Q: The target is a bacterial protein with a FeoC-type helix-turn-helix domain, annotated as a transcriptional regulator. Its sequence is: MDLLQVKHYLRERRIVPLKDVALHFRVDIDTVKPLLELWVNKGKARKHTGAAAGTCKGCCKCDPATLETYEWTG

The starting binder is a nanobody: QLQLVESGGGLVQAGGSMRLSCAASGSIINDFIGWHRQAPGKQRELVAAIVRGTLIYDDSVKGRFTISRDNTKNTVYLQMNSLKVEDTAVYYCARYAKDGGETRFYWGQGTQVTVSS

This is the structural model for those sequences.
């Protein structure tokens, strides 16, 4: 897993939950999150957090702190 | 207060070697920590990093650069071998860590590496 592989996966999915990225690369969330945040810092991706991130709808019991979604914007 | 202090930069001939050091305040064992570089007129780019036992290298440095850390000294190293003129840049130590409540990137001041032909 490297920064370019994370970019390609995020570009392919266009918008993807943090948990799905971690599962795809077979790493824990804390291992992959800094790579996603680097793309956000470069202005190439956008992070969505909480219920407003659009990955949990209605009466879902999603934990807002763990419901993070990344969108490729660049 | 999370602080990062880079050292070891300077002038080196092409084909030569150089070792950068980054001393961090507090434990780095669980942190994303590593090196980025910014060449004149270019964006800052990841060079190498360590996160929870995973080593990450940019393709342009694979086989030439080695990242390592000493958790007892809270220090991360970048061993740079077979240096090329295109490796000339300001090298920044960076850390993705929490300082009381919010997890974010922290950056050192940078150290200049210049590779002459």
């Amino acid at each position: 897993m490297d920064l370019l592989q994370v970019k390609h996966y995020l570009r392919e999915r266009r918008i993807v939950p943090l948990k799905d990225v971690a599962l795809h690369f077979r790493v824990d969330i804390d291992t992959v999150k800094p790579l996603l945040e680097l793309w956000v810092n470069k202005g190439k991706a956008r992070k969505h957090t909480g219920a407003a991130a659009g990955t949990c709808k209605g009466c879902c019991k999603c934990d807002p702190a763990t419901l993070e979604t990344y969108e490729w914007t660049g | 207060q999370l602080q990062l202090v880079e050292s070891g930069g300077g002038l080196v001939q092409a084909g030569g070697s150089m070792r950068l050091s980054c001393a961090a305040s507090g434990s780095i064992i669980n942190d994303f920590i590593g090196w980025h570089r910014q060449a004149p007129g270019k964006q800052r780019e990841l060079v190498a990093a360590i996160v929870r036992g995973t080593l990450i290298y940019d393709d342009s440095v694979k086989g030439r650069f080695t990242i390592s850390r000493d958790n007892t000294k809270n220090t991360v190293y970048l061993q740079m071998n077979s240096l090329k003129v295109e490796d000339t840049a300001v090298y920044y130590c960076a850390r993705y860590a929490k300082d009381g409540g919010e997890t974010r990137f922290y950056w050192g001041q940078g150290t200049q590496v210049t590779v002459s032909s």

Where do they meet?

A: The site is a mostly helical patch of the target, with nonpolar Pro34, Leu35 and Leu38 near acidic Asp28 and Asp30. All structures and outcomes here come from comparing computed models of the interface, and none is measured. Numbering runs sequentially along each chain, without an antibody scheme.

Q: The binder's Arg52, in CDR2, forms a salt bridge with target Asp28 and rests against Asp30. After Arg52→Tyr, does the binder attach better?

A: No, it is predicted to attach far less well, and no reliable bound arrangement emerges. Tyrosine has no positive charge, so losing the salt bridge is a likely cause.

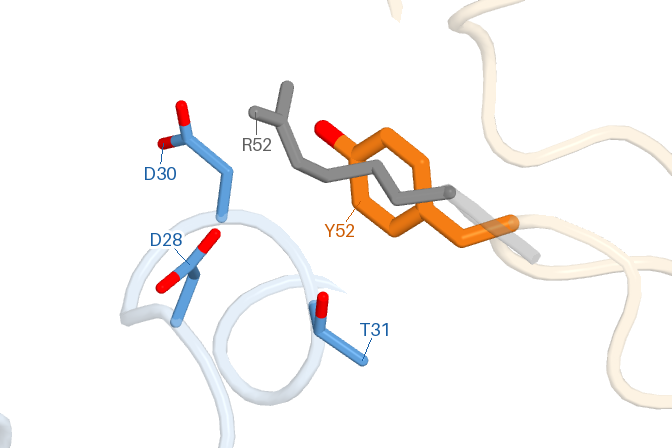
Arg52→Tyr, with the old side chain in gray, the new one in orange and target Asp28, Asp30 and Thr31 in blue. These views use one predicted model apiece and draw its polar contacts as dashes; the text counts only contacts that most of the models share.

Q: Phe105, in CDR3, lies against target Pro34, Glu37 and Leu38. Does Phe105→Met favor or disfavor binding?

A: It strongly disfavors predicted binding, and the mutant cannot be placed with confidence. Methionine is nonpolar too, but its flexible chain probably covers the helix less well than a flat ring.

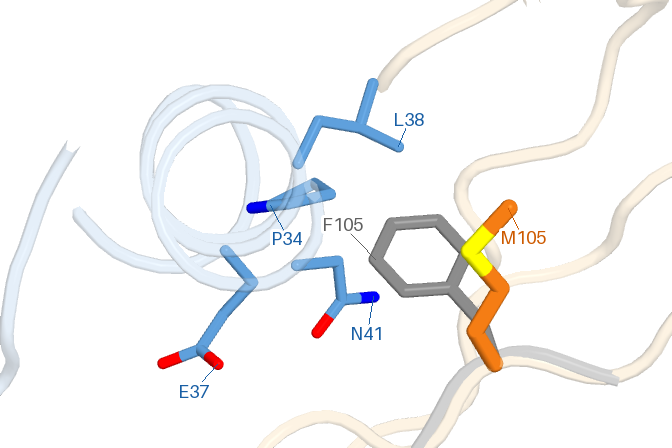
Phe105→Met, laid onto the parent's pose, with target Pro34, Glu37, Leu38 and Asn41.

Q: Val51, in CDR2, touches target Thr31. Could Val51→Leu give a tighter hold?

A: No, the modelled hold is much looser, with no dependable contacts to inspect. Leucine reaches further and branches differently, which may crowd a spot that valine fits.

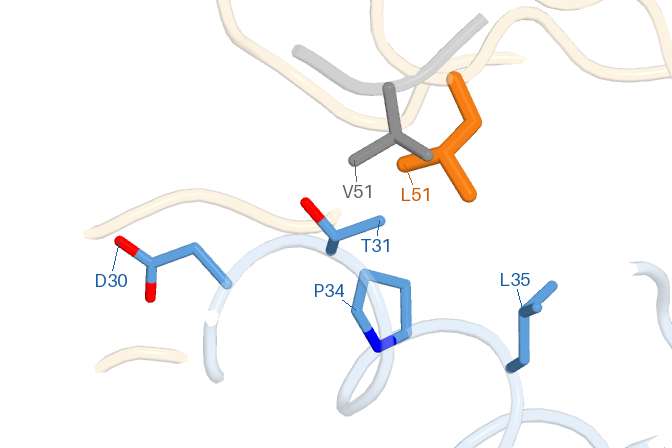
Val51→Leu beside target Asp30, Thr31, Pro34 and Leu35.

Q: Does Phe105→Leu, replacing the binder's ring over target Pro34, Glu37 and Leu38, leave binding intact?

A: No, it is expected to impair binding severely, and the binder's position becomes uncertain. As with methionine, nonpolar character alone seems insufficient here.

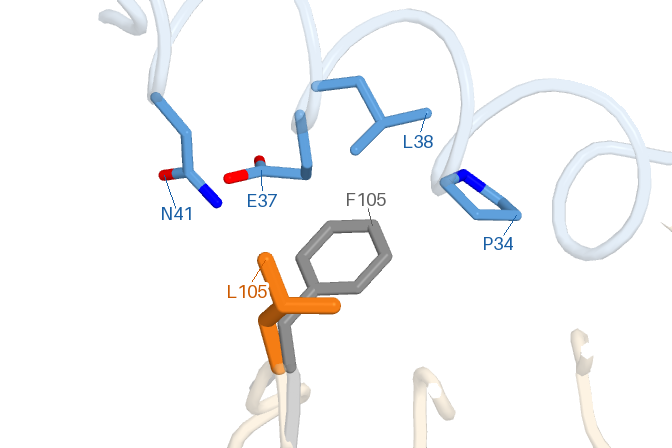
Phe105→Leu, superimposed on the parent's pose, with target Pro34, Glu37, Leu38 and Asn41.

Q: Tyr96, also in CDR3, sits against target Pro34 and Glu37. Should Tyr96→Gln bind worse than the parent, meaning the best design so far?

A: Yes, it is predicted to bind far worse, with no convincing pose. Glutamine can form hydrogen bonds, but it lacks the broad face that probably lets tyrosine rest on the proline.

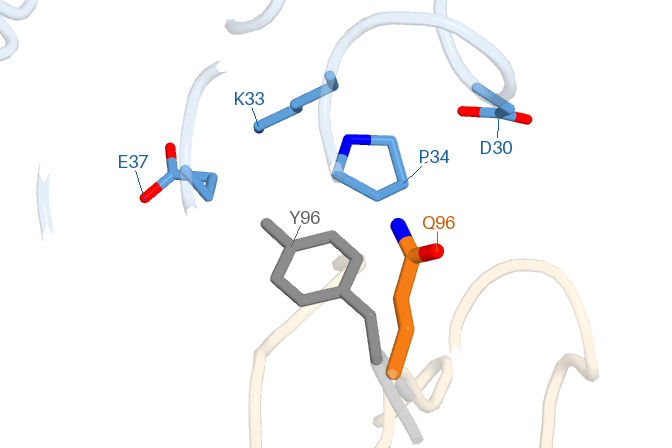
Tyr96→Gln near target Asp30, Lys33, Pro34 and Glu37.

Q: Tyr96→His keeps a ring at the binder position facing target Pro34 and Glu37. Is it a stronger or weaker candidate?

A: Much weaker, by the prediction, and its placement is unresolved. Histidine's smaller, more polar ring seems a poor substitute for tyrosine's packing surface.

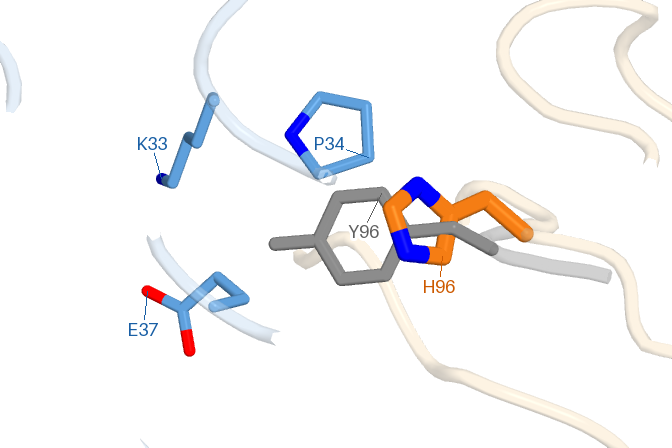
Tyr96→His, laid onto the parent's pose, with target Lys33, Pro34 and Glu37.

Q: Arg52→His replaces the binder's link to target Asp28 and Asp30. Does this mutant attach better?

A: No, its computed attachment is far poorer, without a trustworthy pose. Histidine is shorter and mostly uncharged at neutral pH, so it probably cannot maintain the salt bridge.

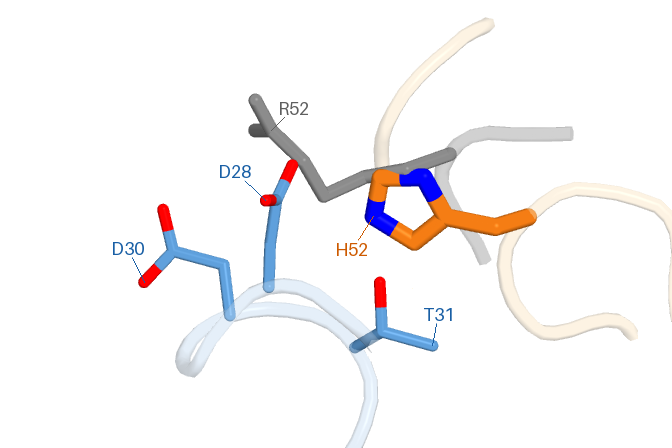
Arg52→His beside target Asp28, Asp30 and Thr31.

Q: Gly53, in CDR2, makes no consistent contact with the target. Does Gly53→Arg favor or disfavor binding?

A: It favors predicted binding, and this mutant becomes the parent. Arg53 makes no lasting contact either, but the binder's neighboring Thr54 now meets target Thr31. Replacing flexible glycine may settle the loop, or the added charge may suit the acidic site from a distance. The contacts do not establish either explanation.

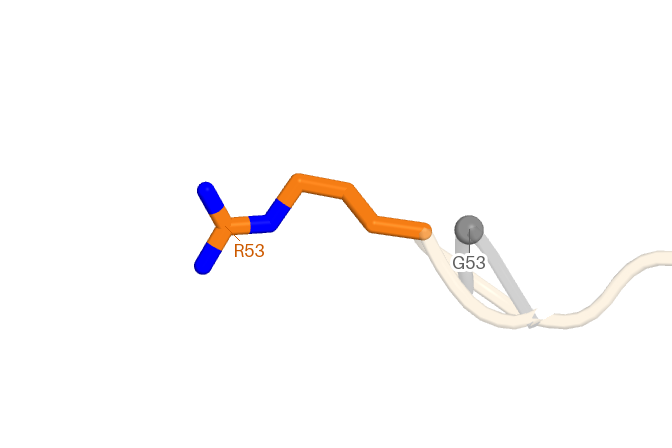
Gly53→Arg, with no target residue close enough to be drawn.

Q: With Arg53 carried forward, the binder's Tyr96 still lies on target Pro34 and Glu37. Could Tyr96→Lys tighten the hold?

A: No, a far looser hold is predicted, with no settled placement. Lysine could in principle pair with Glu37, but that apparently cannot make up for the missing ring.

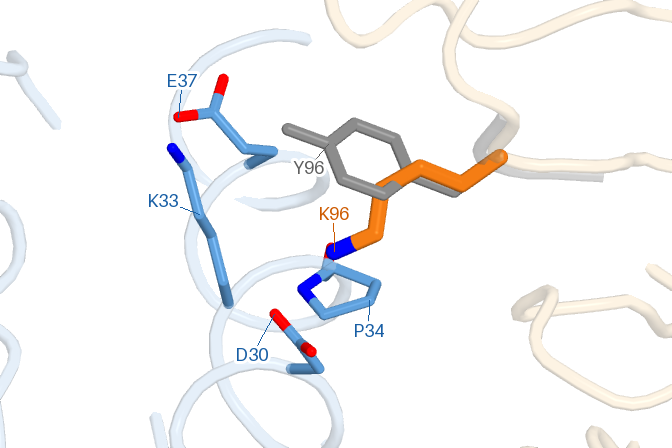
Tyr96→Lys, overlaid on the parent's pose, with target Asp30, Lys33, Pro34 and Glu37.

Q: In this parent, the binder's Val51 still touches target Thr31. Does Val51→Leu leave binding intact alongside Arg53?

A: No, it again badly impairs modelled binding and leaves the pose in doubt. The same result in both backgrounds suggests that leucine's shape is itself the problem.

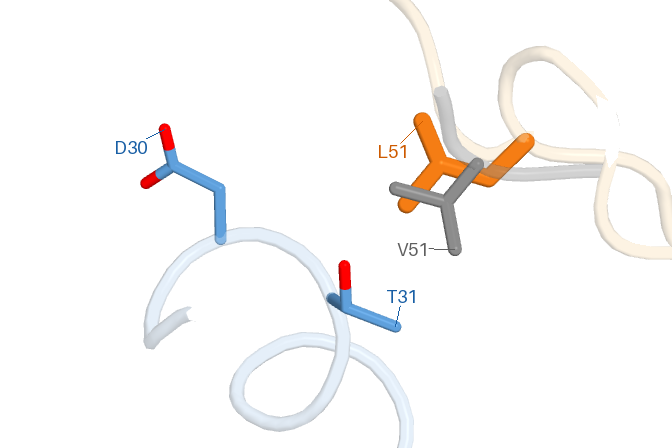
Val51→Leu next to target Asp30 and Thr31.

Q: The parent's Arg52 now forms salt bridges with both Asp28 and Asp30 of the target. Should Arg52→Lys bind worse?

A: No, it is expected to bind better, and it becomes the parent, with Arg53 retained. Lys52 keeps both salt bridges and also nestles against Asp28. Its slimmer tip may fit more easily beside the aspartates while supplying the same charge.

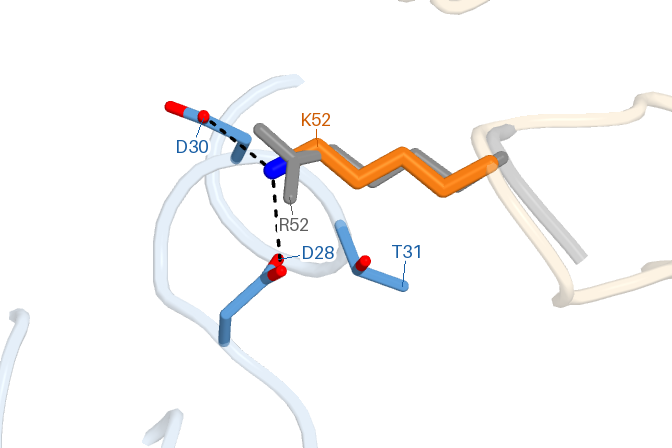
Arg52→Lys beside target Asp28, Asp30 and Thr31.

Q: Phe32, in CDR1, contacts target Pro34 and Leu35 in this parent. Would Phe32→Tyr make a stronger or weaker candidate?

A: Stronger, the prediction suggests, so Tyr32 joins Lys52 and Arg53 in the parent. It stays on Pro34 but loses the contact with Leu35, so the contacts do not explain the gain. The hydroxyl may suit a partly exposed position.

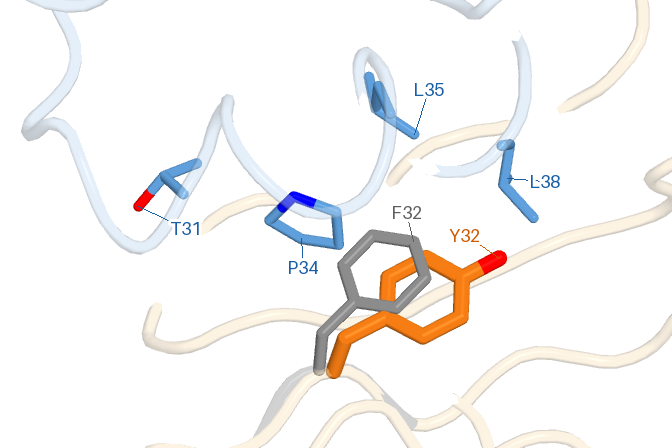
Phe32→Tyr with target Thr31, Pro34, Leu35 and Leu38.

Q: The binder's Lys52 pairs with target Asp28 and Asp30. After Lys52→Tyr, does the binder attach better?

A: No, it is predicted to attach far less well. Tyr52 only grazes Asp28, and both salt bridges are gone. Together with the earlier tyrosine and histidine mutants, this points to a need for positive charge here.

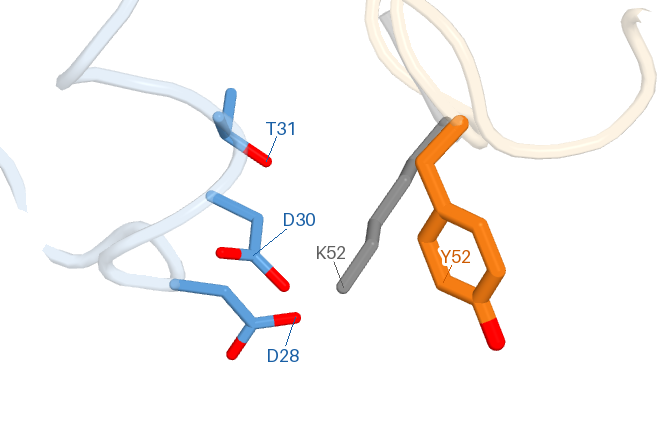
Lys52→Tyr near target Asp28, Asp30 and Thr31.

Q: Tyr96→Leu swaps the binder's ring on target Pro34 and Glu37 for a branched, nonpolar side chain. Does that favor or disfavor binding?

A: It heavily disfavors computed binding, although Leu96 still touches both residues. Elsewhere, the binder's Phe105 leaves target Pro34 and picks up Asn41, while its Tyr32 gains target Leu38. Tyrosine at 96 may therefore help position the other rings as well as supplying its own surface.

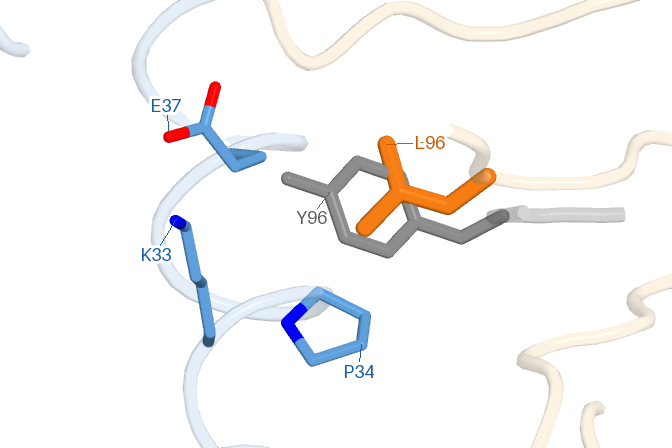
Tyr96→Leu beside target Lys33, Pro34 and Glu37.

Q: Val51→Ser puts a small, polar side chain where the binder's valine meets target Thr31. Could that give a tighter hold?

A: No, the expected hold is much looser, and no clear pose emerges. Serine probably offers too little nonpolar surface. Since the larger leucine also fares badly, this spot seems to require a close fit.

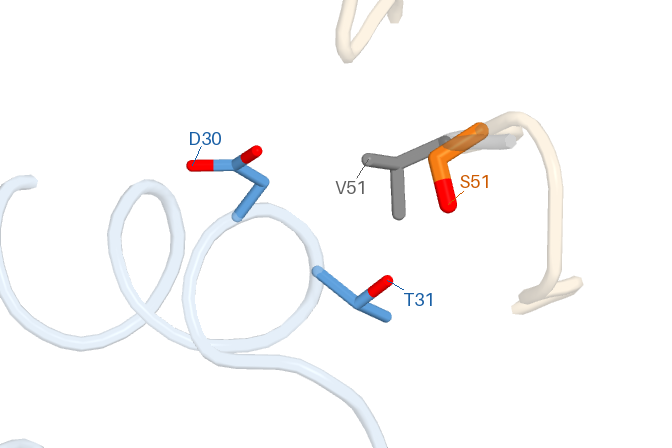
Val51→Ser, laid onto the parent's pose, with target Asp30 and Thr31.

Q: The binder's Phe105 still covers target Pro34, Glu37 and Leu38. With Tyr32, Lys52 and Arg53 in place, does Phe105→Leu leave binding intact?

A: No, predicted binding again falls sharply, and the mutant has no reliable placement. The gains in the other loops apparently cannot compensate for losing this ring.

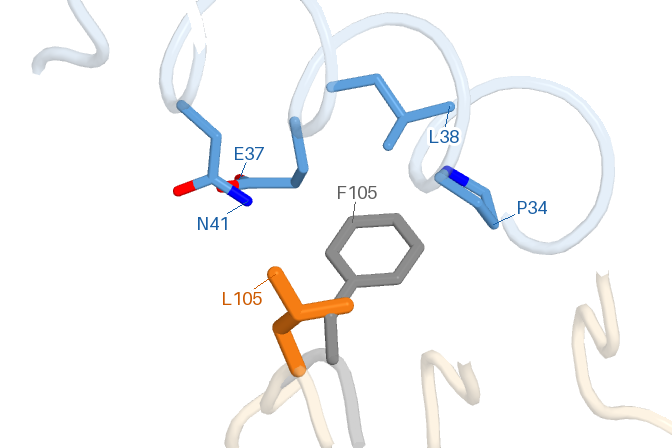
Phe105→Leu, superimposed on the parent's pose, with target Pro34, Glu37, Leu38 and Asn41.

Q: Which design ranks best overall?

A: The one combining Phe32→Tyr, Arg52→Lys and Gly53→Arg. It is predicted to bind far better than the start, although confidence in its modelled interface is only moderate.

Its sequence is: QLQLVESGGGLVQAGGSMRLSCAASGSIINDYIGWHRQAPGKQRELVAAIVKRTLIYDDSVKGRFTISRDNTKNTVYLQMNSLKVEDTAVYYCARYAKDGGETRFYWGQGTQVTVSS

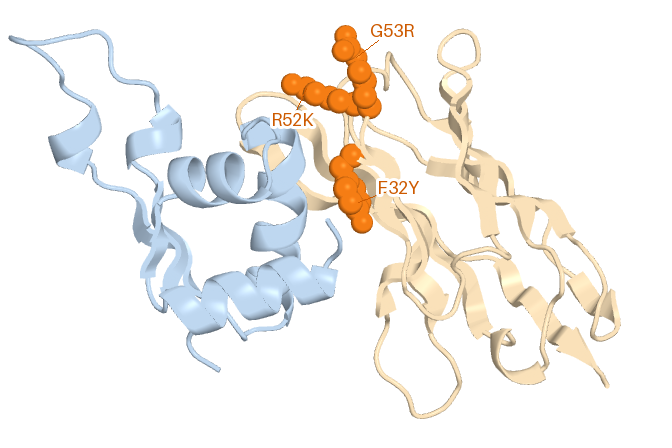
The whole final complex, with the target in pale blue, the binder in pale orange and the side chains that differ from the start as orange spheres.

Q: What does this target want from a binder?

A: The predictions favor aromatic rings around target Pro34. The binder's Tyr96 also reaches Glu37, its Phe105 spans Glu37 and Leu38, and at its position 32 tyrosine ranks above phenylalanine.

In CDR2, they favor a positive charge at 52 facing target Asp28 and Asp30, with lysine ahead of arginine, and a compact valine at 51 against target Thr31. Arginine is preferred to glycine at 53, probably through an indirect effect.

The rest of the modelled interface is untested by these mutations. The binder's His36 meets target Leu38, Leu46 meets target Leu3, and Ile56 meets target Asp2 and Leu35. Its Arg44 makes a backbone hydrogen bond with target Lys42, while its Asp59 sits near the like charge of target Asp2.

The predictions argue against uncharged rings at binder position 52, leucine or serine at 51, methionine or leucine at 105, and glutamine, histidine, lysine or leucine at 96. They favor keeping broad rings on the target's helix, a snug fit at its threonine and a positive charge beside its paired aspartates.